Side-chain replacements in a minibinder against phosphatidylethanolamine-binding protein

The binder covered a surface of phosphatidylethanolamine-binding protein made mostly of loops. Prolines and glycines lay there alongside a phenylalanine, a few polar and charged side chains, and a tryptophan from a neighbouring strand. The binder was a helical protein of 65 residues that met this surface with its second and third helices.

Target sequence: MKITSKSFKHKEMIPKKFTCQGSDINPSLDIEEIPQGAKSLVLVMDDPDAPGGVWVHWVMYNIPITKTVEEDSSPGEEVINSFGKKSYGGPCPPSGTHRYYFKIYALDTKLELGKDVNLNDLKKAMQGHILDESQIVGLYKKE

Starting binder sequence: RTVEERVRAINRLMRRVRRKVRARGNRLMERAFEEAVARINRALDAGDVTLADEIAYYLPAIERQ

This is the structural model for those sequences.
């Protein structure tokens, strides 16, 4: 499985449009080589360079099998992030250049989770169902 | 600024954001806020005021909805 973006290349700067200094909307993502038997996708965006530990920016599960997550879209069931919201929160590093990981997982099932699911609940539910995973890394430094 | 002045500024920011978060009554926002506060307090307890300042940078984003 392979994840790319039309808006930035792996290990390159994320355009300001998709950050707290711009429109703060998600970039488009393209997903190729999705394994046979996949029933849903999970997307997790996080920043391991954040002060005090990993900062979670965007989480969705039960994304239908699709080749494209469109710009400014929410094709899955959203989970609370470190900002306390269920929507995309763009790169917003307090200092320095941070790495933003867009992680994609192909599952052999859909997940039936409650309304107050957090990322840990999602990760537990995914155990034993992951067929493949991939990631793309974007960089951002505040202008 | 002195270390004491920086710590006081962090504490004022936490109090201001706490009031706004509580006024909204959003449980998800309150949880995110208290998790960020826990990170700040661990940094302060370790004497790392710069780390505490950097974490506190996220507090205005949490209050914003």
């Amino acid at each position: 499985m392979k994840i790319t973006s039309k808006s930035f290349k792996h290990k390159e700067m994320i355009p300001k449009k998709f950050t707290c200094q711009g429109s703060d909307i998600n970039p488009s993502l393209d997903i190729e080589e999705i394994p046979q038997g996949a029933k849903s996708l999970v997307l997790v965006m996080d920043d391991p360079d954040a002060p005090g530990g990993v900062w979670v920016h965007w989480v969705m599960y039960n994304i239908p099998i699709t080749k494209t997550v469109e710009e400014d879209s929410s094709p899955g069931e959203e989970v609370i992030n470190s900002f306390g919201k269920k929507s995309y929160g763009g790169p917003c590093p307090p200092s320095g250049t941070h790495r933003y990981y867009f992680k994609i997982y192909a599952l052999d099932t859909k997940l039936e989770l409650g309304k107050d699911v957090n990322l840990n609940d999602l990760k537990k539910a995914m155990q034993g169902h992951i067929l493949d995973e991939s990631q793309i890394v974007g960089l951002y430094k505040k202008e | 600024r002195t270390v004491e002045e920086r710590v006081r500024a962090i504490n004022r920011l936490m109090r201001r954001v706490r009031r706004k978060v509580r006024a909204r009554g959003n449980r998800l926002m309150e949880r995110a806020f208290e998790e960020a506060v826990a990170r700040i307090n661990r940094a302060l307890d370790a004497g790392d005021v710069t780390l505490a300042d950097e974490i506190a940078y996220y507090l205005p984003a949490i209050e914003r909805q």

In helix 2 of the starting design, Leu28 rested against target Ile80, and Arg39 reached the target segment from Gly52 to Trp55. In helix 3, Leu51, Glu54, Ile55 and Tyr58 gathered around target Pro51, Tyr57 lay against target Cys92, Pro94 and Lys142, and Ala61 and Ile62 met target Phe83.

All structures and outcomes described here were predicted by computation, and none was measured in a laboratory. In each round, a script made one or more replacements in the best design so far, and the variant was compared with that design.

1. Y58T ranked worse than the starting design. Tyr58, in helix 3, had lain against target Pro51, Trp55 and Pro94, bridging three separate parts of the site. Aromatic rings stack well on proline and tryptophan, and threonine was probably too short to span them. The variant could not be placed reliably on the target, so its own contacts were unknown.

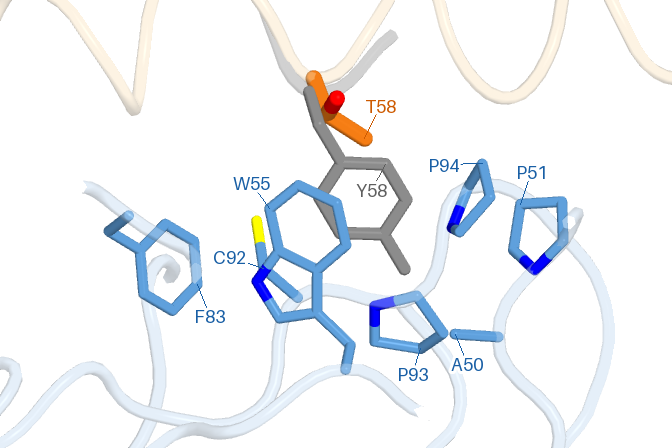
Y58T is laid onto the earlier design's pose, with the old side chain in gray, the new one in orange and target residues, including Pro51, Trp55 and Pro94, in blue. Dashes in these pictures mark polar contacts in a single prediction; the text goes by what most predictions agree on, which may be fewer bonds.

2. I62N was predicted to be harmful. Ile62, near the end of helix 3, had made a hydrophobic contact with target Phe83. No dependable model of the complex emerged with asparagine, whose polar amide was likely a poor partner for the phenyl ring.

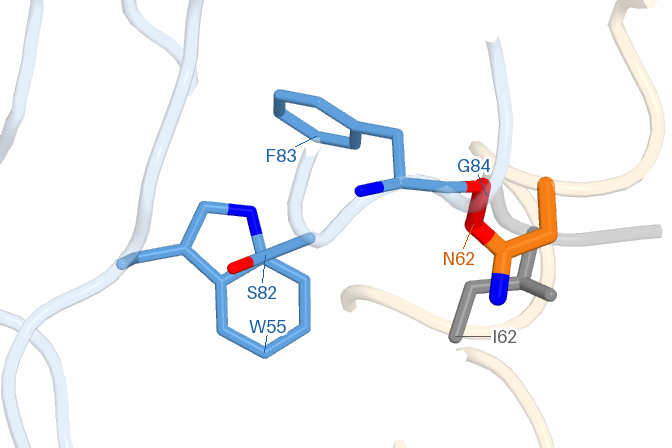
I62N is shown with target Trp55, Ser82, Phe83 and Gly84.

3. Y58I gave a poorer predicted binder, with no clear position on the target. Isoleucine is hydrophobic, so greasiness alone seemed unable to replace the tyrosine's contacts with target Pro51, Trp55 and Pro94. The reach and flat face of the ring probably mattered too.

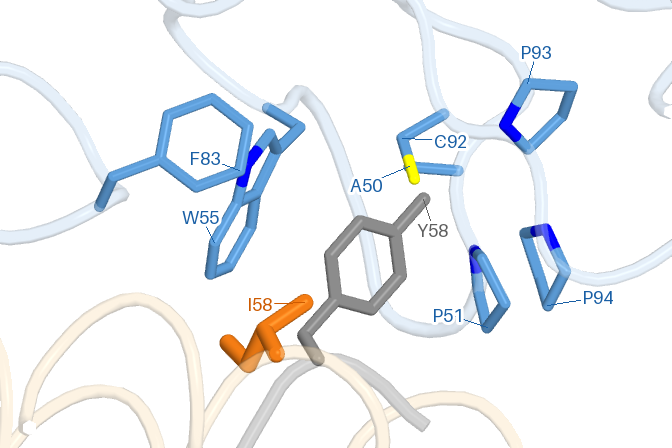
Y58I is shown among target residues that include Pro51, Trp55, Phe83 and Pro94.

4. M29Q/Y57H ranked about the same as the starting design and was not carried forward. In helix 2, Gln29 only grazed target Gly84, as methionine had. In helix 3, His57 stayed against target Pro94 but lost the tyrosine's contacts with Cys92 and Lys142, including a hydrogen bond to the lysine. Those contacts appeared dispensable, although the two replacements could have offset each other.

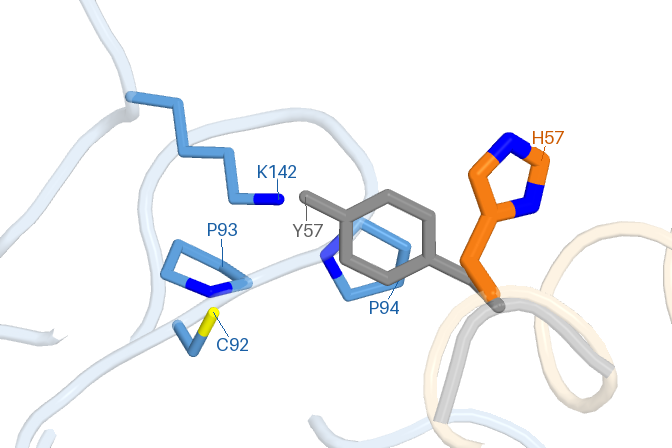
Y57H is shown with target Cys92, Pro93, Pro94 and Lys142.

5. Y57M was predicted to be harmless, but it brought no gain and tyrosine stayed. Like histidine, Met57 kept only the contact with target Pro94. Made alone, this replacement gave clearer evidence that the position could do without both an aromatic ring and the hydrogen bond to target Lys142.

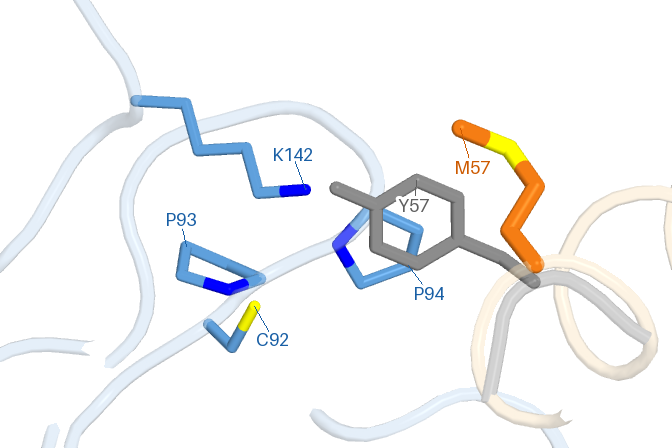
Y57M appears beside target Cys92, Pro93, Pro94 and Lys142.

6. With Y57R, the design ranked worse. Its placement was uncertain, so even the contact with target Pro94 could not be confirmed. Because histidine and methionine had been tolerated, loss of the tyrosine was an unlikely cause. A more plausible one was the positive charge that arginine brought near target Lys142.

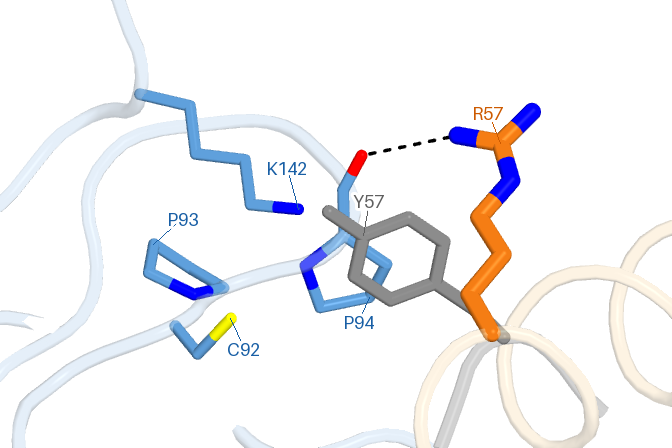
Y57R is drawn with target Cys92, Pro93, Pro94 and Lys142.

7. E54W/Q65E was a poorer predicted binder than the starting design. Glu54, in helix 3, had leaned on target Pro51 and formed a hydrogen bond to Ser95, while Gln65, at the binder's tail, had brushed target Gly84 and Lys85. The variant had no trustworthy bound structure. A bulky indole in place of the hydrogen-bond acceptor may have been responsible, but the effects of the two replacements were not separated.

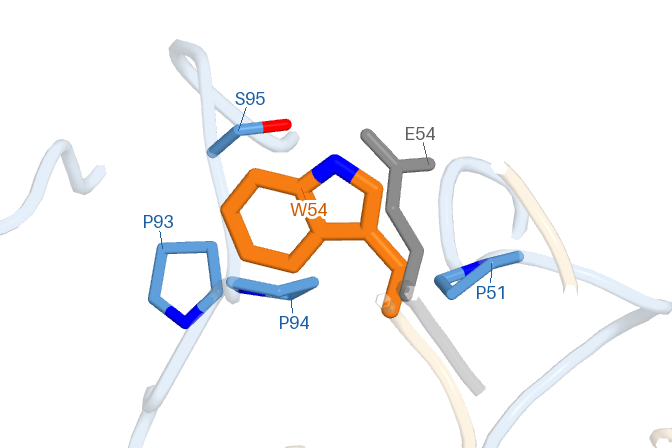
E54W is laid onto the earlier design's pose, with target Pro51, Pro93, Pro94 and Ser95.

8. I55L ranked worse. The binder's Ile55, in helix 3, had fitted against target Pro51 and Gly52, and the leucine variant found no well-defined position. The two side chains are equal in size and similarly hydrophobic, but isoleucine branches closer to the backbone. This suggested that the target loop was sensitive to shape.

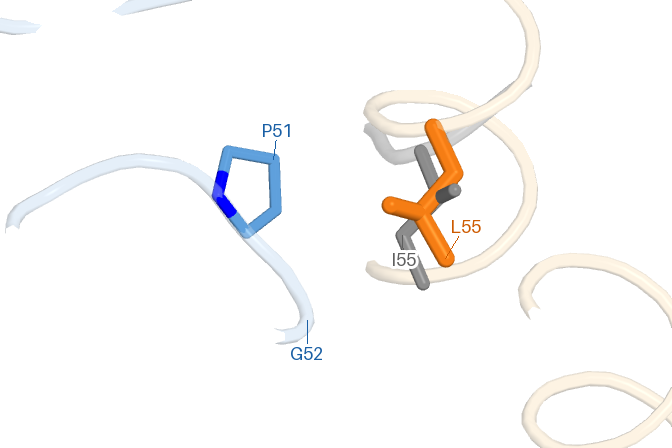
I55L is shown with target Pro51 and Gly52.

9. A32N was predicted to be harmful. Ala32, in helix 2, had made only glancing contact with target Ser82, Phe83 and Gly84, and the new complex was too uncertain to inspect. An amide at this spot may have had to shed water without finding hydrogen-bond partners in return.

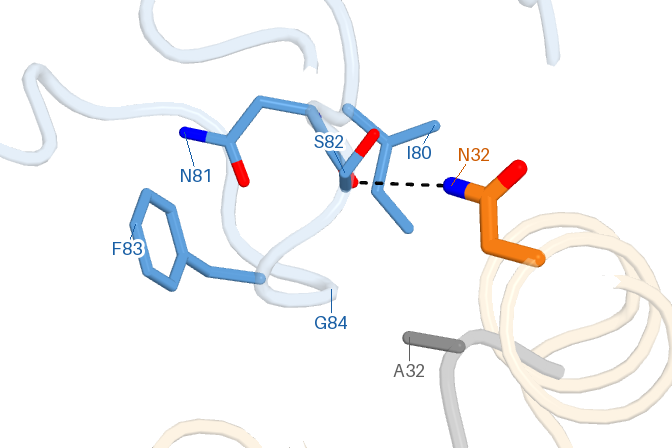
A32N is shown beside the target loop from Ile80 to Gly84.

10. The pair R27K/Y58S ranked worse, and its contacts could not be assigned. Arg27, in helix 2, had only just reached target Asp116, and lysine preserved its charge. Serine removed the ring that had lain on target Pro51, Trp55 and Pro94. Rounds 1 and 3 made this the likelier cause, though neither replacement was tested alone.

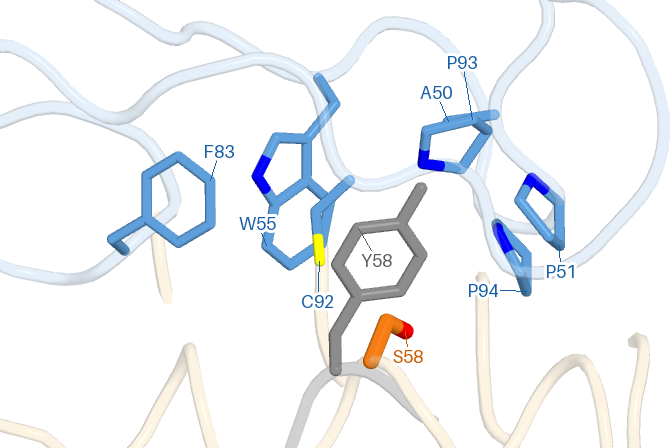
Y58S is drawn with target residues that include Pro51, Trp55, Phe83 and Pro94.

11. R39M produced a poorer predicted binder. Arg39, in helix 2, had lain along target Gly52 and Trp55 and donated hydrogen bonds to the backbone of Gly53 and Val54. Methionine can mimic the aliphatic stem of arginine but cannot donate such bonds. Their loss may explain why the variant had no settled place on the target.

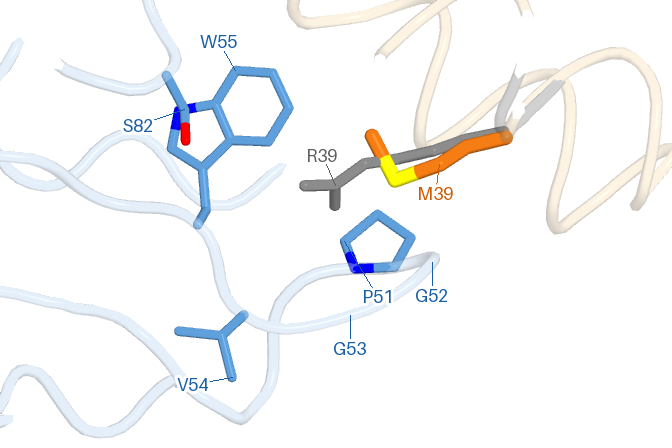
R39M is shown with the target segment from Pro51 to Trp55 and with target Ser82.

12. A36T ranked far better and became the best design so far. Ala36, in helix 2, had made no consistent contact with the target, whereas Thr36 lightly touched target Trp55. The larger, branched side chain may have filled a gap beside the indole and steadied neighbouring contacts. So faint a contact did not fully explain the size of the gain.

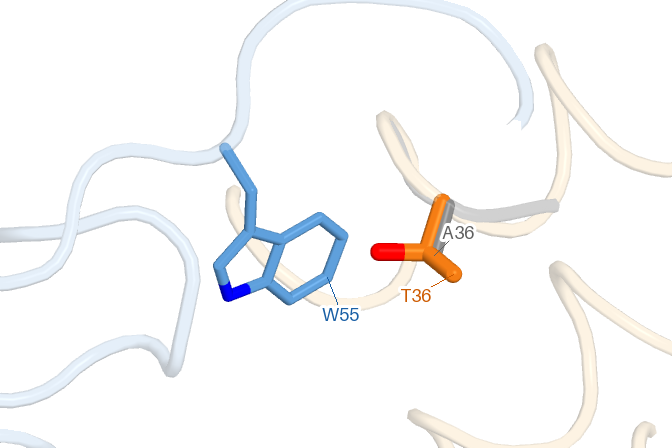
A36T is shown with target Trp55.

13. E54I, made in the design carrying Thr36, ranked far worse. Glutamate had combined contact with target Pro51 and a hydrogen bond to Ser95, and the isoleucine variant could not be located with confidence. Isoleucine, like the tryptophan of round 7, cannot accept that bond through its side chain, which suggested that the polar tip mattered here.

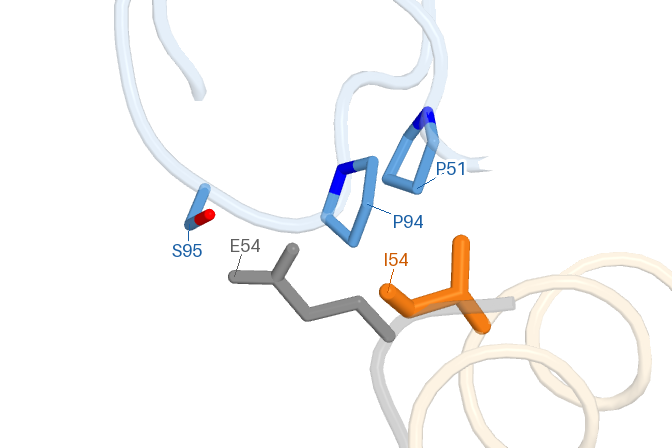
E54I appears with target Pro51, Pro94 and Ser95.

14. I55E/Y58R was predicted to be very harmful. The binder's Ile55 and Tyr58 had both covered target Pro51, and between them had also reached target Gly52, Trp55 and Pro94. No reliable arrangement was found for the variant. Charged groups were probably ill suited to this largely nonpolar patch, but the share of each replacement was unknown.

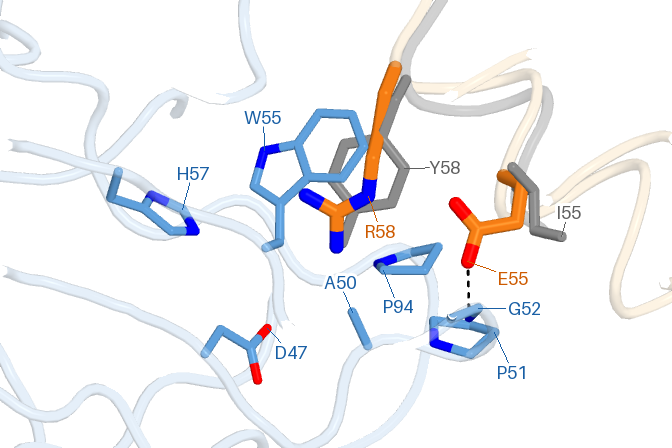
I55E/Y58R is shown with target residues that include Asp47, Pro51, Gly52, Trp55 and Pro94.

15. I55W made a far poorer predicted binder, and the way it met the target was unresolved. The compact isoleucine had sat against target Pro51 and Gly52. Contact with a glycine means a close approach to the backbone, which probably left too little room for an indole.

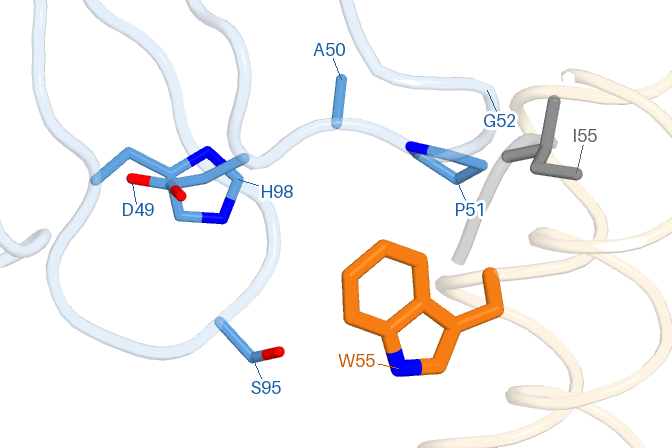
The binder replacement I55W is drawn with target residues that include Pro51, Gly52, Ser95 and His98.

16. M29L was predicted to be helpful and was carried forward with Thr36. Met29, in helix 2, had only skimmed target Gly84, while Leu29 settled against it. Leucine is branched and less flexible than methionine or the glutamine of round 4, so it may have offered a firmer surface to the backbone of this loop.

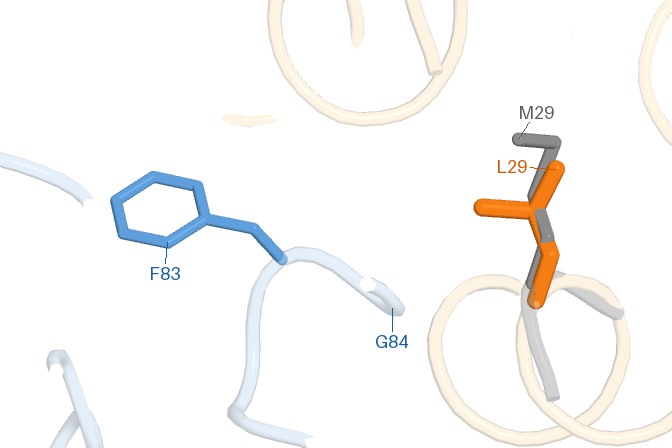
M29L is shown with target Phe83 and Gly84.

17. I55Y ranked far worse than the design carrying Leu29 and Thr36. The isoleucine's fit against target Pro51 and Gly52 gave way to a complex too uncertain to interpret. As with tryptophan, a large ring seemed to be the wrong shape for this close approach.

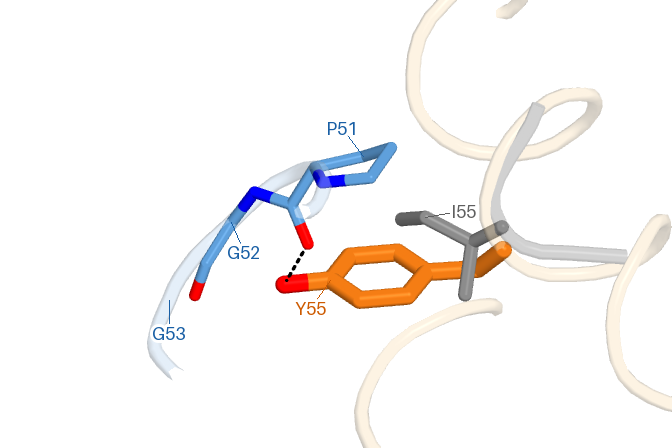
I55Y appears beside target Pro51, Gly52 and Gly53.

18. R31E/A32M gave a better predicted binder, and both helix 2 replacements were kept. Arg31 had made no lasting contact, and Glu31 just reached target Asn118. Where Ala32 had brushed target Ser82, Phe83 and Gly84, Met32 lay firmly against Ile80, Asn81 and Gly84. Elsewhere, the binder's Arg39 lost its contact with target Trp55, and Glu54 lost one it had by then made with target Pro94. A long, flexible, nonpolar side chain plausibly suited position 32 better than the asparagine of round 9, but the gain could be credited only to the pair.

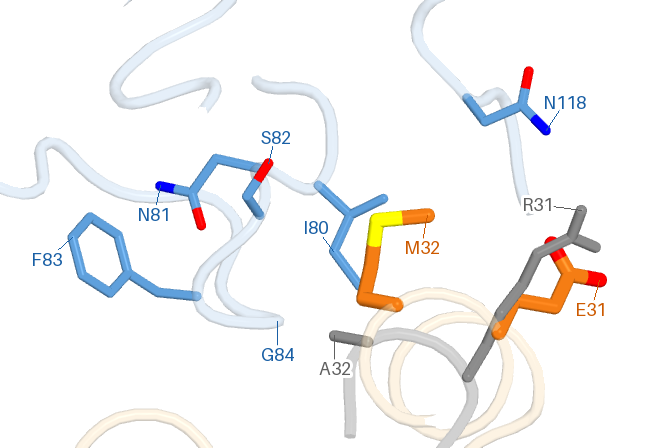
R31E/A32M is shown with the target loop from Ile80 to Gly84 and with target Asn118.

19. I55L, now made in the design from round 18, ranked far worse and was not kept. This time the variant's contacts could be read. The binder's Leu55 still met target Pro51 but no longer lay against Gly52, while Glu54 regained its contact with target Pro94. This supported the inference from round 8 that the branching of isoleucine let it fit both loop residues at once.

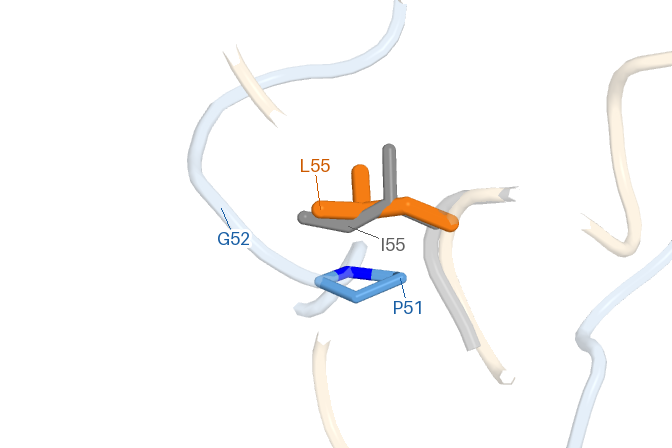
I55L is drawn beside target Pro51 and Gly52.

The best design overall came from round 18 and carried M29L/R31E/A32M/A36T. It ranked far better than the starting design, and its interface was predicted with confidence. In that model Thr36 rested against target Trp55, Arg27 formed a salt bridge with target Asp116, Leu28 touched target Ile80 and Asp116, and Gln65 lay against target Lys85.

Final binder sequence: RTVEERVRAINRLMRRVRRKVRARGNRLLEEMFEETVARINRALDAGDVTLADEIAYYLPAIERQ

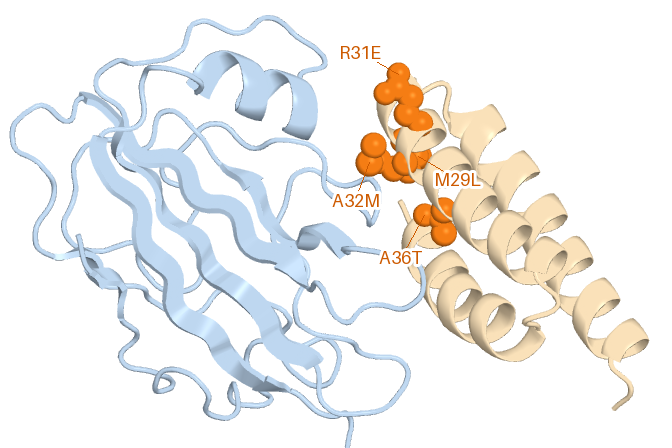
The whole final complex is shown with the target in pale blue, the binder in pale orange and the side chains that differ from the start as orange spheres.

For a binder to this target, the predictions favored a closely fitted helix 3 over the target's prolines. Binder position 55 called for isoleucine against target Pro51 and Gly52, and position 58 for a tyrosine ring spanning target Pro51, Trp55 and Pro94. Around them, the preferred residues were glutamate at 54, able to accept a hydrogen bond from target Ser95, and a hydrophobic isoleucine at 62 against target Phe83. Position 57 was more permissive, with tyrosine, histidine and methionine all reaching target Pro94.

On helix 2, the predictions favored arginine at 39 to bond with the target's loop backbone, threonine at 36 beside target Trp55, and leucine at 29 against target Gly84. Methionine at 32, tested only together with glutamate at 31, extended the contact along the target loop from Ile80 to Gly84. The rankings argued against short side chains at binder position 58, aromatic rings or even leucine at 55, nonpolar replacements at 39 and 54, asparagine at 32 or 62, and arginine at 57 near target Lys142.